# A helical minibinder against a fungal HTH CENPB-type protein

A tyrosine stands out from one helix of this site, with a valine a turn away on one side and a methionine on the other. It belongs to our target, an HTH CENPB-type domain-containing protein from Leotiomycetes.

Target sequence: MNSNNQEARILLAIEAIHKDKKLSIRKAAMLYNIPRTTLRHRMEGLPLRTETRANRHNITELEEEVIVQYILDMDLRGFPPKLKNVEDMANDILESRGAKRVGKLWAHRFVKRRIELKTRFSRSGFD

Starting binder, 63 residues: MTIAELEERINGLSALYRFNKRMQKRYKKDKVRYEVFAKKAKKIIAKLKKAVEELDRKKAAAQ

In silico complex, binder last:
């Protein structure tokens, strides 16, 4: 079992325990086929190294979709993000997996290229 | 989707789940942002579960 698969199973087990108070750590570890001591340490908040070379690449399409959905959801709630907030979110994602920050024009190019976002950053308030 | 592609997707979903949980903690006083990140984390965990199940099926079929 490789480390990426085990990390995912740990996250699934943690979420299951949070959603079902009758689910013990022992049962969750068994259901998700992970070591009980590892799950217990993650539940106690002990840090686990999660950075690898595979985690250092640029923003992925999956990550872009997360940013798009965040922008749309915040806009719907009356708190439309500014370009600085978009850049910060991209960098927060990259930081969470140990990758380098985006270039300073990334957010501008991102919102311009994503059709979902074009009218929300069309510059009526920026220009 | 190949086993390698699926493993990369699982790795990406796991990182995004951790990111959203960290944002929930950072914005726990900001109810609006907290709820947005909590909702996203819930969607990501559902996708992660499906991806892990698919990976298990593909590995079993390759044995």
């Amino acid at each position: 079992m490789n480390s990426n698969n085990q990390e995912a199973r740990i996250l699934l087990a943690i979420e299951a325990i949070h959603k079902d108070k009758k689910l013990s750590i022992r049962k969750a570890a068994m259901l998700y086929n992970i070591p009980r001591t590892t799950l217990r340490h993650r539940m106690e908040g002990l840090p686990l190294r999660t950075e690898t070379r595979a985690n250092r690449h640029n923003i992925t399409e999956l990550e872009e979709e997360v940013i798009v959905q965040y922008i749309l959801d915040m806009d719907l709630r009356g708190f439309p993000p500014k370009l600085k907030n978009v850049e910060d979110m991209a960098n927060d994602i990259l930081e969470s997996r140990g990758a380098k920050r985006v270039g300073k024009l990334w957010a501008h190019r991102f919102v311009k290229r994503r059709i979902e976002l074009k009218t929300r950053f069309s510059r009526s308030g920026f220009d | 989707m190949t086993i390698a592609e699926l493993e990369e997707r699982i790795n990406g979903l796991s990182a995004l789940y951790r990111f959203n949980k960290r944002m929930q903690k950072r914005y726990k006083k900001d109810k609006v942002r907290y709820e947005v990140f909590a909702k996203k984390a819930k969607k990501i965990i559902a996708k992660l579960k499906k991806a892990v199940e698919e990976l298990d099926r593909k590995k079993a079929a390759a044995q």

Nothing here is measured: structures and binding outcomes alike are computed predictions.

The binder's two helices span two target surfaces. One centres on that tyrosine, Tyr70, with Leu62, Val66, Met74 and Ile93 nearby. The other is the target's N-terminal helix, where charged Glu7 and Arg9 accompany Leu11 and Leu12. Each round modifies the best design so far, the incumbent, and is judged against it.

## The hydrophobic face and its polar borders

Round 1 changes binder valine 32 to isoleucine, phenylalanine 37 to isoleucine and leucine 48 to glutamate. Here the trio lowers predicted binding. Originally, Val32 meets target Met74, Arg77 and Phe79, Phe37 meets target Tyr70, and Leu48 covers target Ala8 and Leu11. The variant cannot be placed reliably and is dropped. Losing a ring or putting charge against a nonpolar patch could each be responsible.

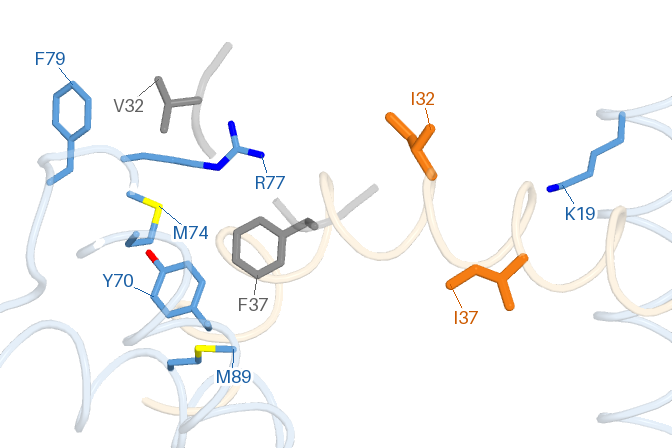
Valine 32 and phenylalanine 37 to isoleucine, overlaid on the earlier pose near target Tyr70, Met74 and Phe79, with old side chains gray, new ones orange and target residues blue. The close-ups each come from a single predicted structure, whose polar contacts are dashed; the text counts only contacts that most of the models share.

Round 2 changes binder asparagine 20 to phenylalanine. The computed verdict is greatly improved binding. The asparagine, on helix 1, has no consistent partner, whereas the ring reaches target Val66. Burying that nonpolar surface probably outweighs the contact lost between binder Val36 and target Met74. This becomes the incumbent.

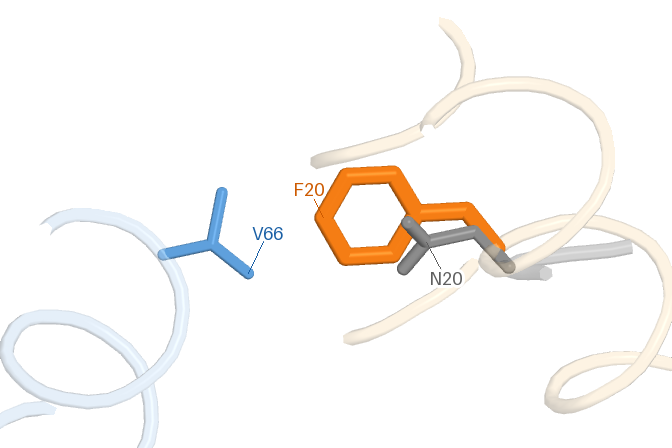
Asparagine 20 to phenylalanine, with target Val66.

Round 3 changes binder isoleucine 10 to threonine, arginine 18 to lysine and aspartate 56 to threonine. Predicted binding worsens sharply. Ile10 only grazes the target, but Arg18 and Asp56 form salt bridges to target Glu7 and Arg9. The variant has no dependable placement and is discarded. Shorter reach at 18 and lost charge at 56 are plausible causes, though neither is isolated.

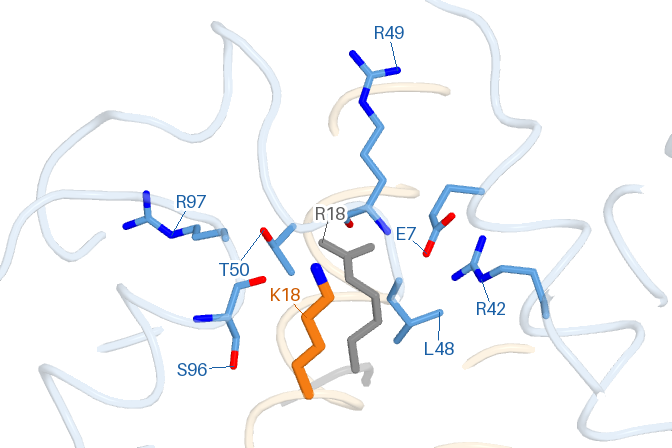
Arginine 18 to lysine, overlaid on the earlier pose near target Glu7 and Arg42.

Round 4 changes binder arginine 22 to asparagine, valine 32 to glutamine and phenylalanine 37 to aspartate. Here the set greatly lowers modelled binding. Arg22 hydrogen-bonds to target Ser96 and the backbone of target Asp92, while the other two cover target Met74, Phe79 and Tyr70. Polar replacements probably suit that greasy patch poorly, but the variant's position is uncertain. The incumbent stays.

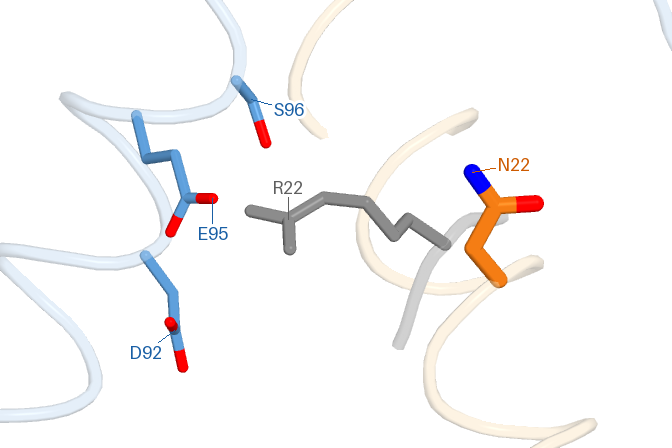
Arginine 22 to asparagine, overlaid on the earlier pose near target Asp92, Glu95 and Ser96.

Round 5 changes binder methionine 23 to histidine. The verdict is much reduced predicted binding. Met23 lies against target Asp92, and with histidine no convincing complex emerges. Perhaps a rigid, polar ring cannot fit where a flexible chain does. Methionine stays.

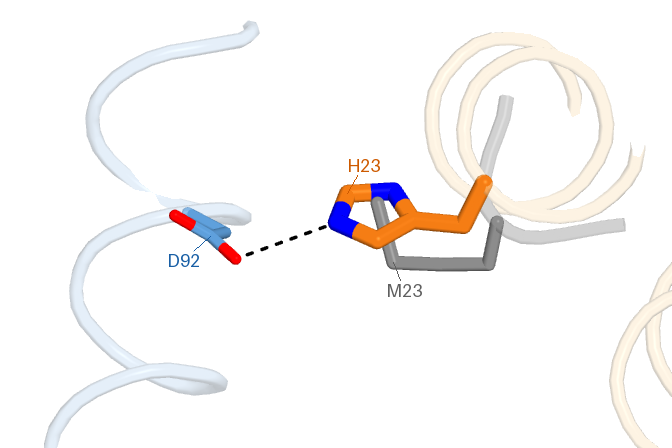
Methionine 23 to histidine, with target Asp92.

Round 6 changes binder glutamate 7 to alanine, leucine 16 to aspartate and valine 52 to alanine. Modelled binding worsens severely. The binder's Glu7 has no regular partner, Leu16 rests on target Leu62 and Val66, and Val52 on target Leu12. I suspect the cost of burying a carboxylate at 16, but there is no trustworthy complex to inspect. None is kept.

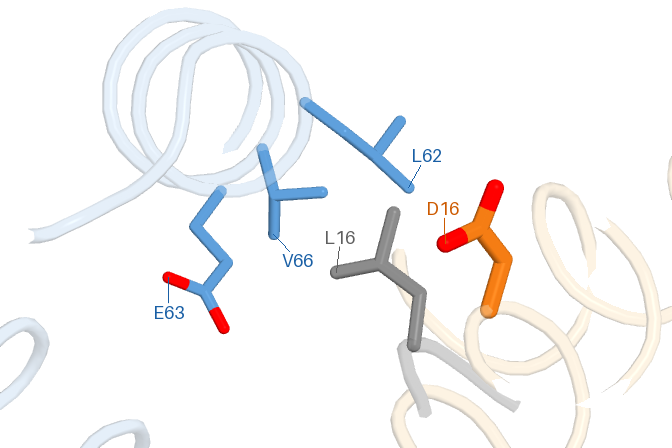
Leucine 16 to aspartate, with target Leu62, Glu63 and Val66.

Round 7 changes binder arginine 22 to tyrosine. Here the substitution lowers predicted binding. The hydrogen bonds to target Asp92 and Ser96 disappear and the tyrosine finds no lasting partner, although binder Phe37 picks up target Met89. A large aromatic may be awkward on this polar edge. Arginine stays.

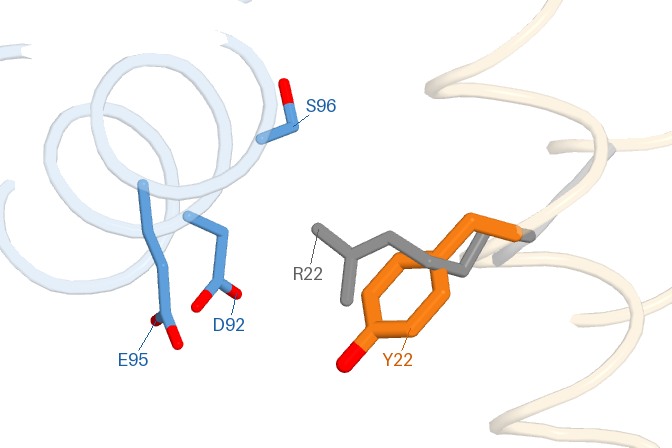
Arginine 22 to tyrosine, with target Asp92, Glu95 and Ser96.

## The target's N-terminal helix and the interface rim

Round 8 changes binder arginine 18 to alanine, valine 32 to asparagine and aspartate 56 to histidine. The computed verdict is greatly reduced binding. The side chains that pair with target Glu7 and Arg9 are gone, and an amide replaces the valine beside target Met74 and Phe79. Any of these could explain why the variant lacks a credible docking. It is set aside.

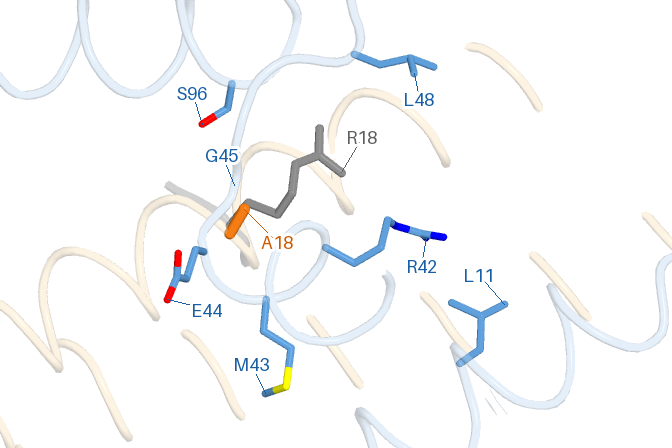
Arginine 18 to alanine, with target Leu11, Arg42 and Ser96.

Round 9 changes binder isoleucine 10 to glutamine. Predicted binding holds about level. Glutamine settles against target Asn5 and Ala8, which isoleucine only brushes, but binder Leu55 loses target Asn5. That looks like an even trade, and the incumbent stands.

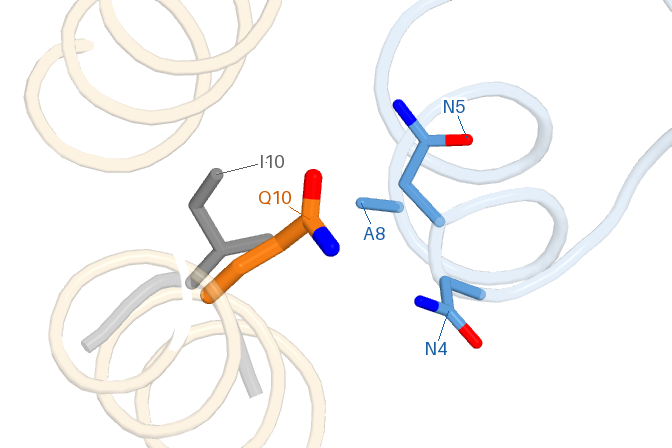
Isoleucine 10 to glutamine, with target Asn4, Asn5 and Ala8.

Round 10 changes binder arginine 22 to histidine. Here the substitution keeps modelled binding roughly steady. Like tyrosine, histidine gives up the hydrogen bonds to target Asp92 and Ser96 without replacing them. Those bonds therefore seem dispensable, and tyrosine's penalty more likely reflects its own bulk or character. The incumbent keeps arginine.

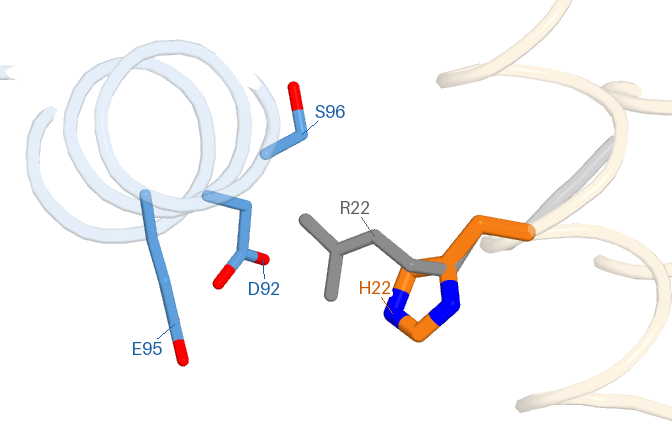
Arginine 22 to histidine, with target Asp92, Glu95 and Ser96.

Round 11 changes binder lysine 29 to histidine, aspartate 30 to serine and arginine 33 to glutamine. The verdict is far weaker predicted binding. Loop positions 29 and 30 have no persistent target contact before or after, and Gln33 preserves arginine's hydrogen bond to target Tyr70 and its contact with target Met74. The contacts do not explain this loss, and the set is dropped.

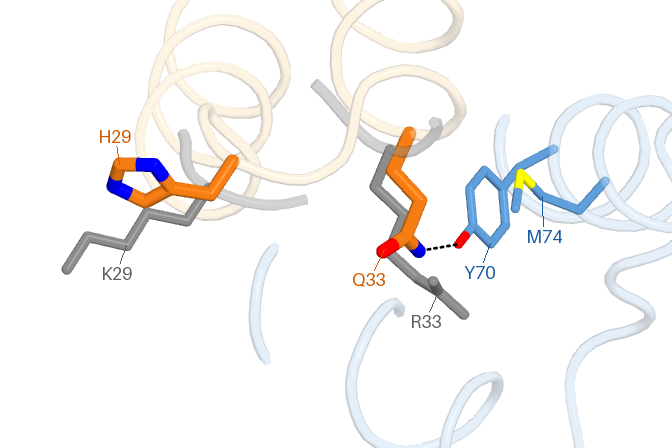
Arginine 33 to glutamine and lysine 29 to histidine, with target Tyr70 and Met74.

Round 12 changes binder leucine 48 to phenylalanine. Computed binding is about the same. The ring keeps target Leu11 but not Ala8, binder Tyr17 loses its hydrogen bond to target Glu15, and binder Val52 leaves target Leu12. The extra bulk seems tolerated without benefit, so leucine remains.

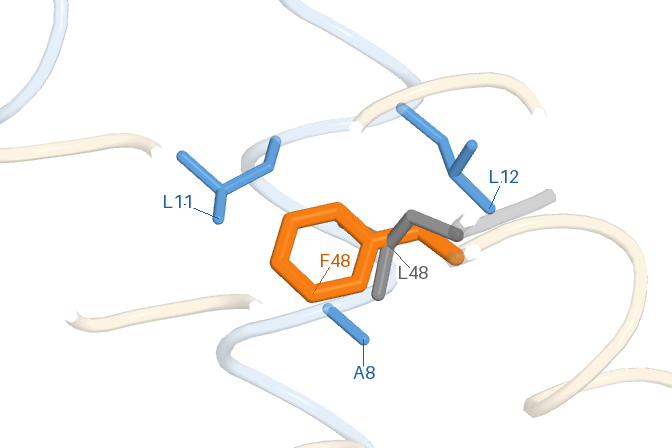
Leucine 48 to phenylalanine, with target Ala8, Leu11 and Leu12.

## Along the target's Tyr70 helix

Round 13 changes binder leucine 16 to phenylalanine. Here the substitution sharply lowers predicted binding. Both side chains touch target Leu62 and Val66, but the surroundings rearrange. Binder Phe19 trades target Asp92 for Val66, binder Arg33 loses target Met74, and binder Arg26 and Tyr27 gain polar partners. The ring may be too bulky for this seat, though the contacts alone hardly explain so large a drop. Leucine stays.

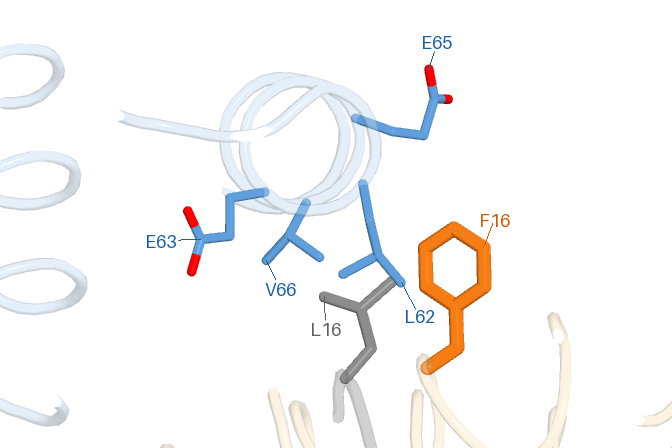
Leucine 16 to phenylalanine, with target Leu62, Glu63 and Val66.

Round 14 changes binder serine 14 to lysine, arginine 33 to phenylalanine and lysine 40 to glutamate. The modelled verdict is greatly reduced binding. Ser14 skims target Glu7, Ala8 and Leu11, Arg33 hydrogen-bonds to target Tyr70, and Lys40 pairs with target Asp73. Crowding, a lost hydrogen bond or repulsion between acids could each contribute, but the variant's arrangement is unresolved. It goes no further.

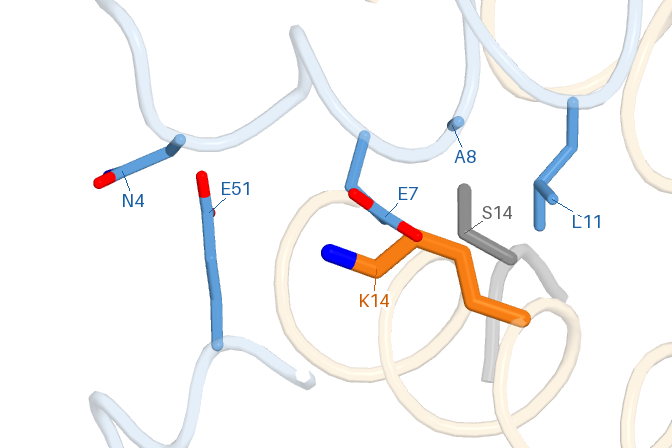
Serine 14 to lysine, with target Glu7, Ala8 and Leu11.

Round 15 changes binder lysine 40 to leucine. Predicted binding improves. This helix 2 position gives up its salt bridge to target Asp73, keeps target Tyr70 and adds target Gln69. Binder Leu13, Leu16 and Val36 gain target Leu62, Ile93 and Asp73 respectively, while binder Arg22 loses target Ser96 and binder Met23 loses target Asp92. Nonpolar packing is apparently worth more here than the ion pair, and this becomes the incumbent.

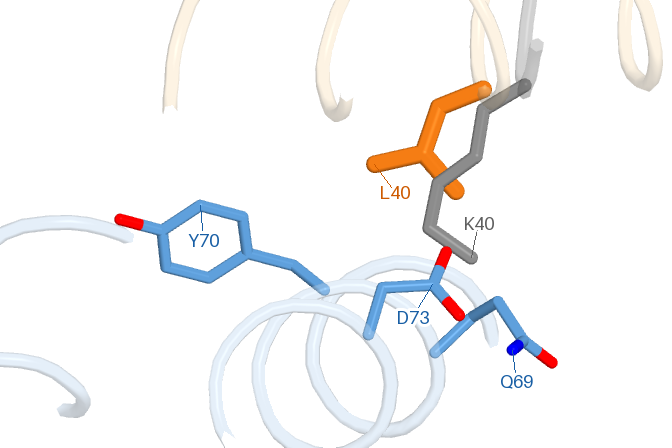
Lysine 40 to leucine, with target Gln69, Tyr70 and Asp73.

Round 16 changes binder glutamate 8 to valine, glycine 12 to valine and arginine 33 to glutamine. Here the combination raises predicted binding. Position 8 exchanges a salt bridge with target Arg56 for packing against target Leu62 and Glu63. Where glycine scarcely reaches target Leu62, Val12 meets target Glu63, Val66 and Ile93. Position 33 moves from target Met74 to Phe79.

The whole binder shifts, taking its Leu13 from target Leu62 to Tyr70 and letting its Asn11 hydrogen-bond to target Ser96. The valines plausibly extend the hydrophobic face, but no substitution can be credited alone. All three are carried forward.

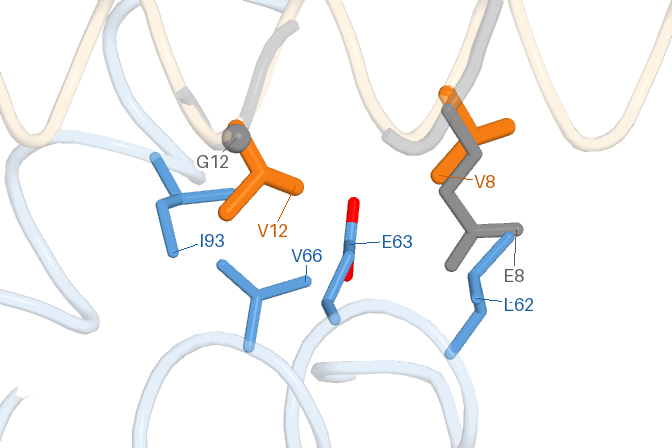
Glycine 12 and glutamate 8 to valine, with the old binder overlaid on the new pose near target Leu62, Glu63, Val66 and Ile93.

## Beside the target's Leu12

Round 17 changes binder lysine 49 to alanine. The verdict is essentially unchanged predicted binding. Either residue only brushes target Leu12, suggesting that this side chain contributes little in the shifted pose. Lysine stays.

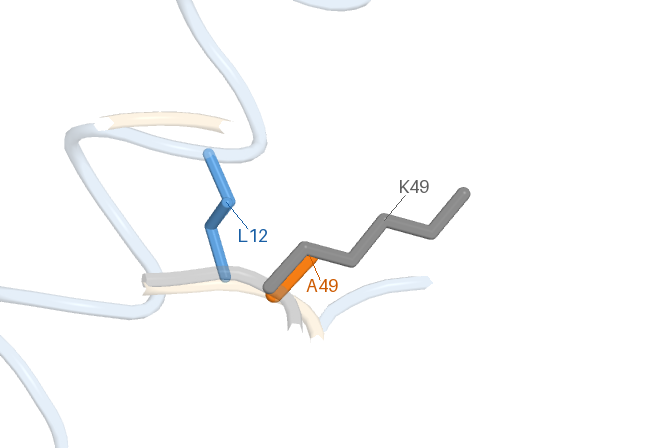
Lysine 49 to alanine, with target Leu12.

## The whole interface

The best design comes from round 16 and is predicted to bind far better than the start, with a confidently modelled interface. It carries Val8, Val12, Phe20, Gln33 and Leu40.

Final binder: MTIAELEVRINVLSALYRFFKRMQKRYKKDKVQYEVFAKLAKKIIAKLKKAVEELDRKKAAAQ

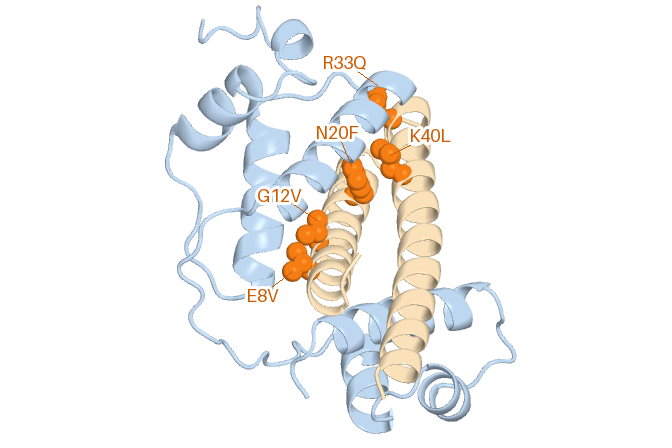
The final complex, with the target pale blue, the binder pale orange and side chains that differ from the start as orange spheres.

The predictions favor a continuous nonpolar face on binder helix 1. Valines at 8 and 12, tested only as part of a set, cover target Leu62, Val66 and Ile93. Position 16 prefers leucine to phenylalanine, while position 20 benefits greatly from phenylalanine, which ends up against target Tyr70, Met74 and Met89. On helix 2, leucine is preferred to lysine at 40, joining binder Phe37 around target Met74.

They also favor keeping binder Arg18 and Asp56 opposite target Glu7 and Arg9, though that evidence comes only from combined substitutions. Binder positions 10, 48 and 49 tolerate the single changes tried, and 22 accepts histidine. The things to avoid are histidine at 23, tyrosine at 22, extra bulk at 16 and, less certainly, acidic side chains at 16, 37, 40 or 48, where this target offers mostly nonpolar surface.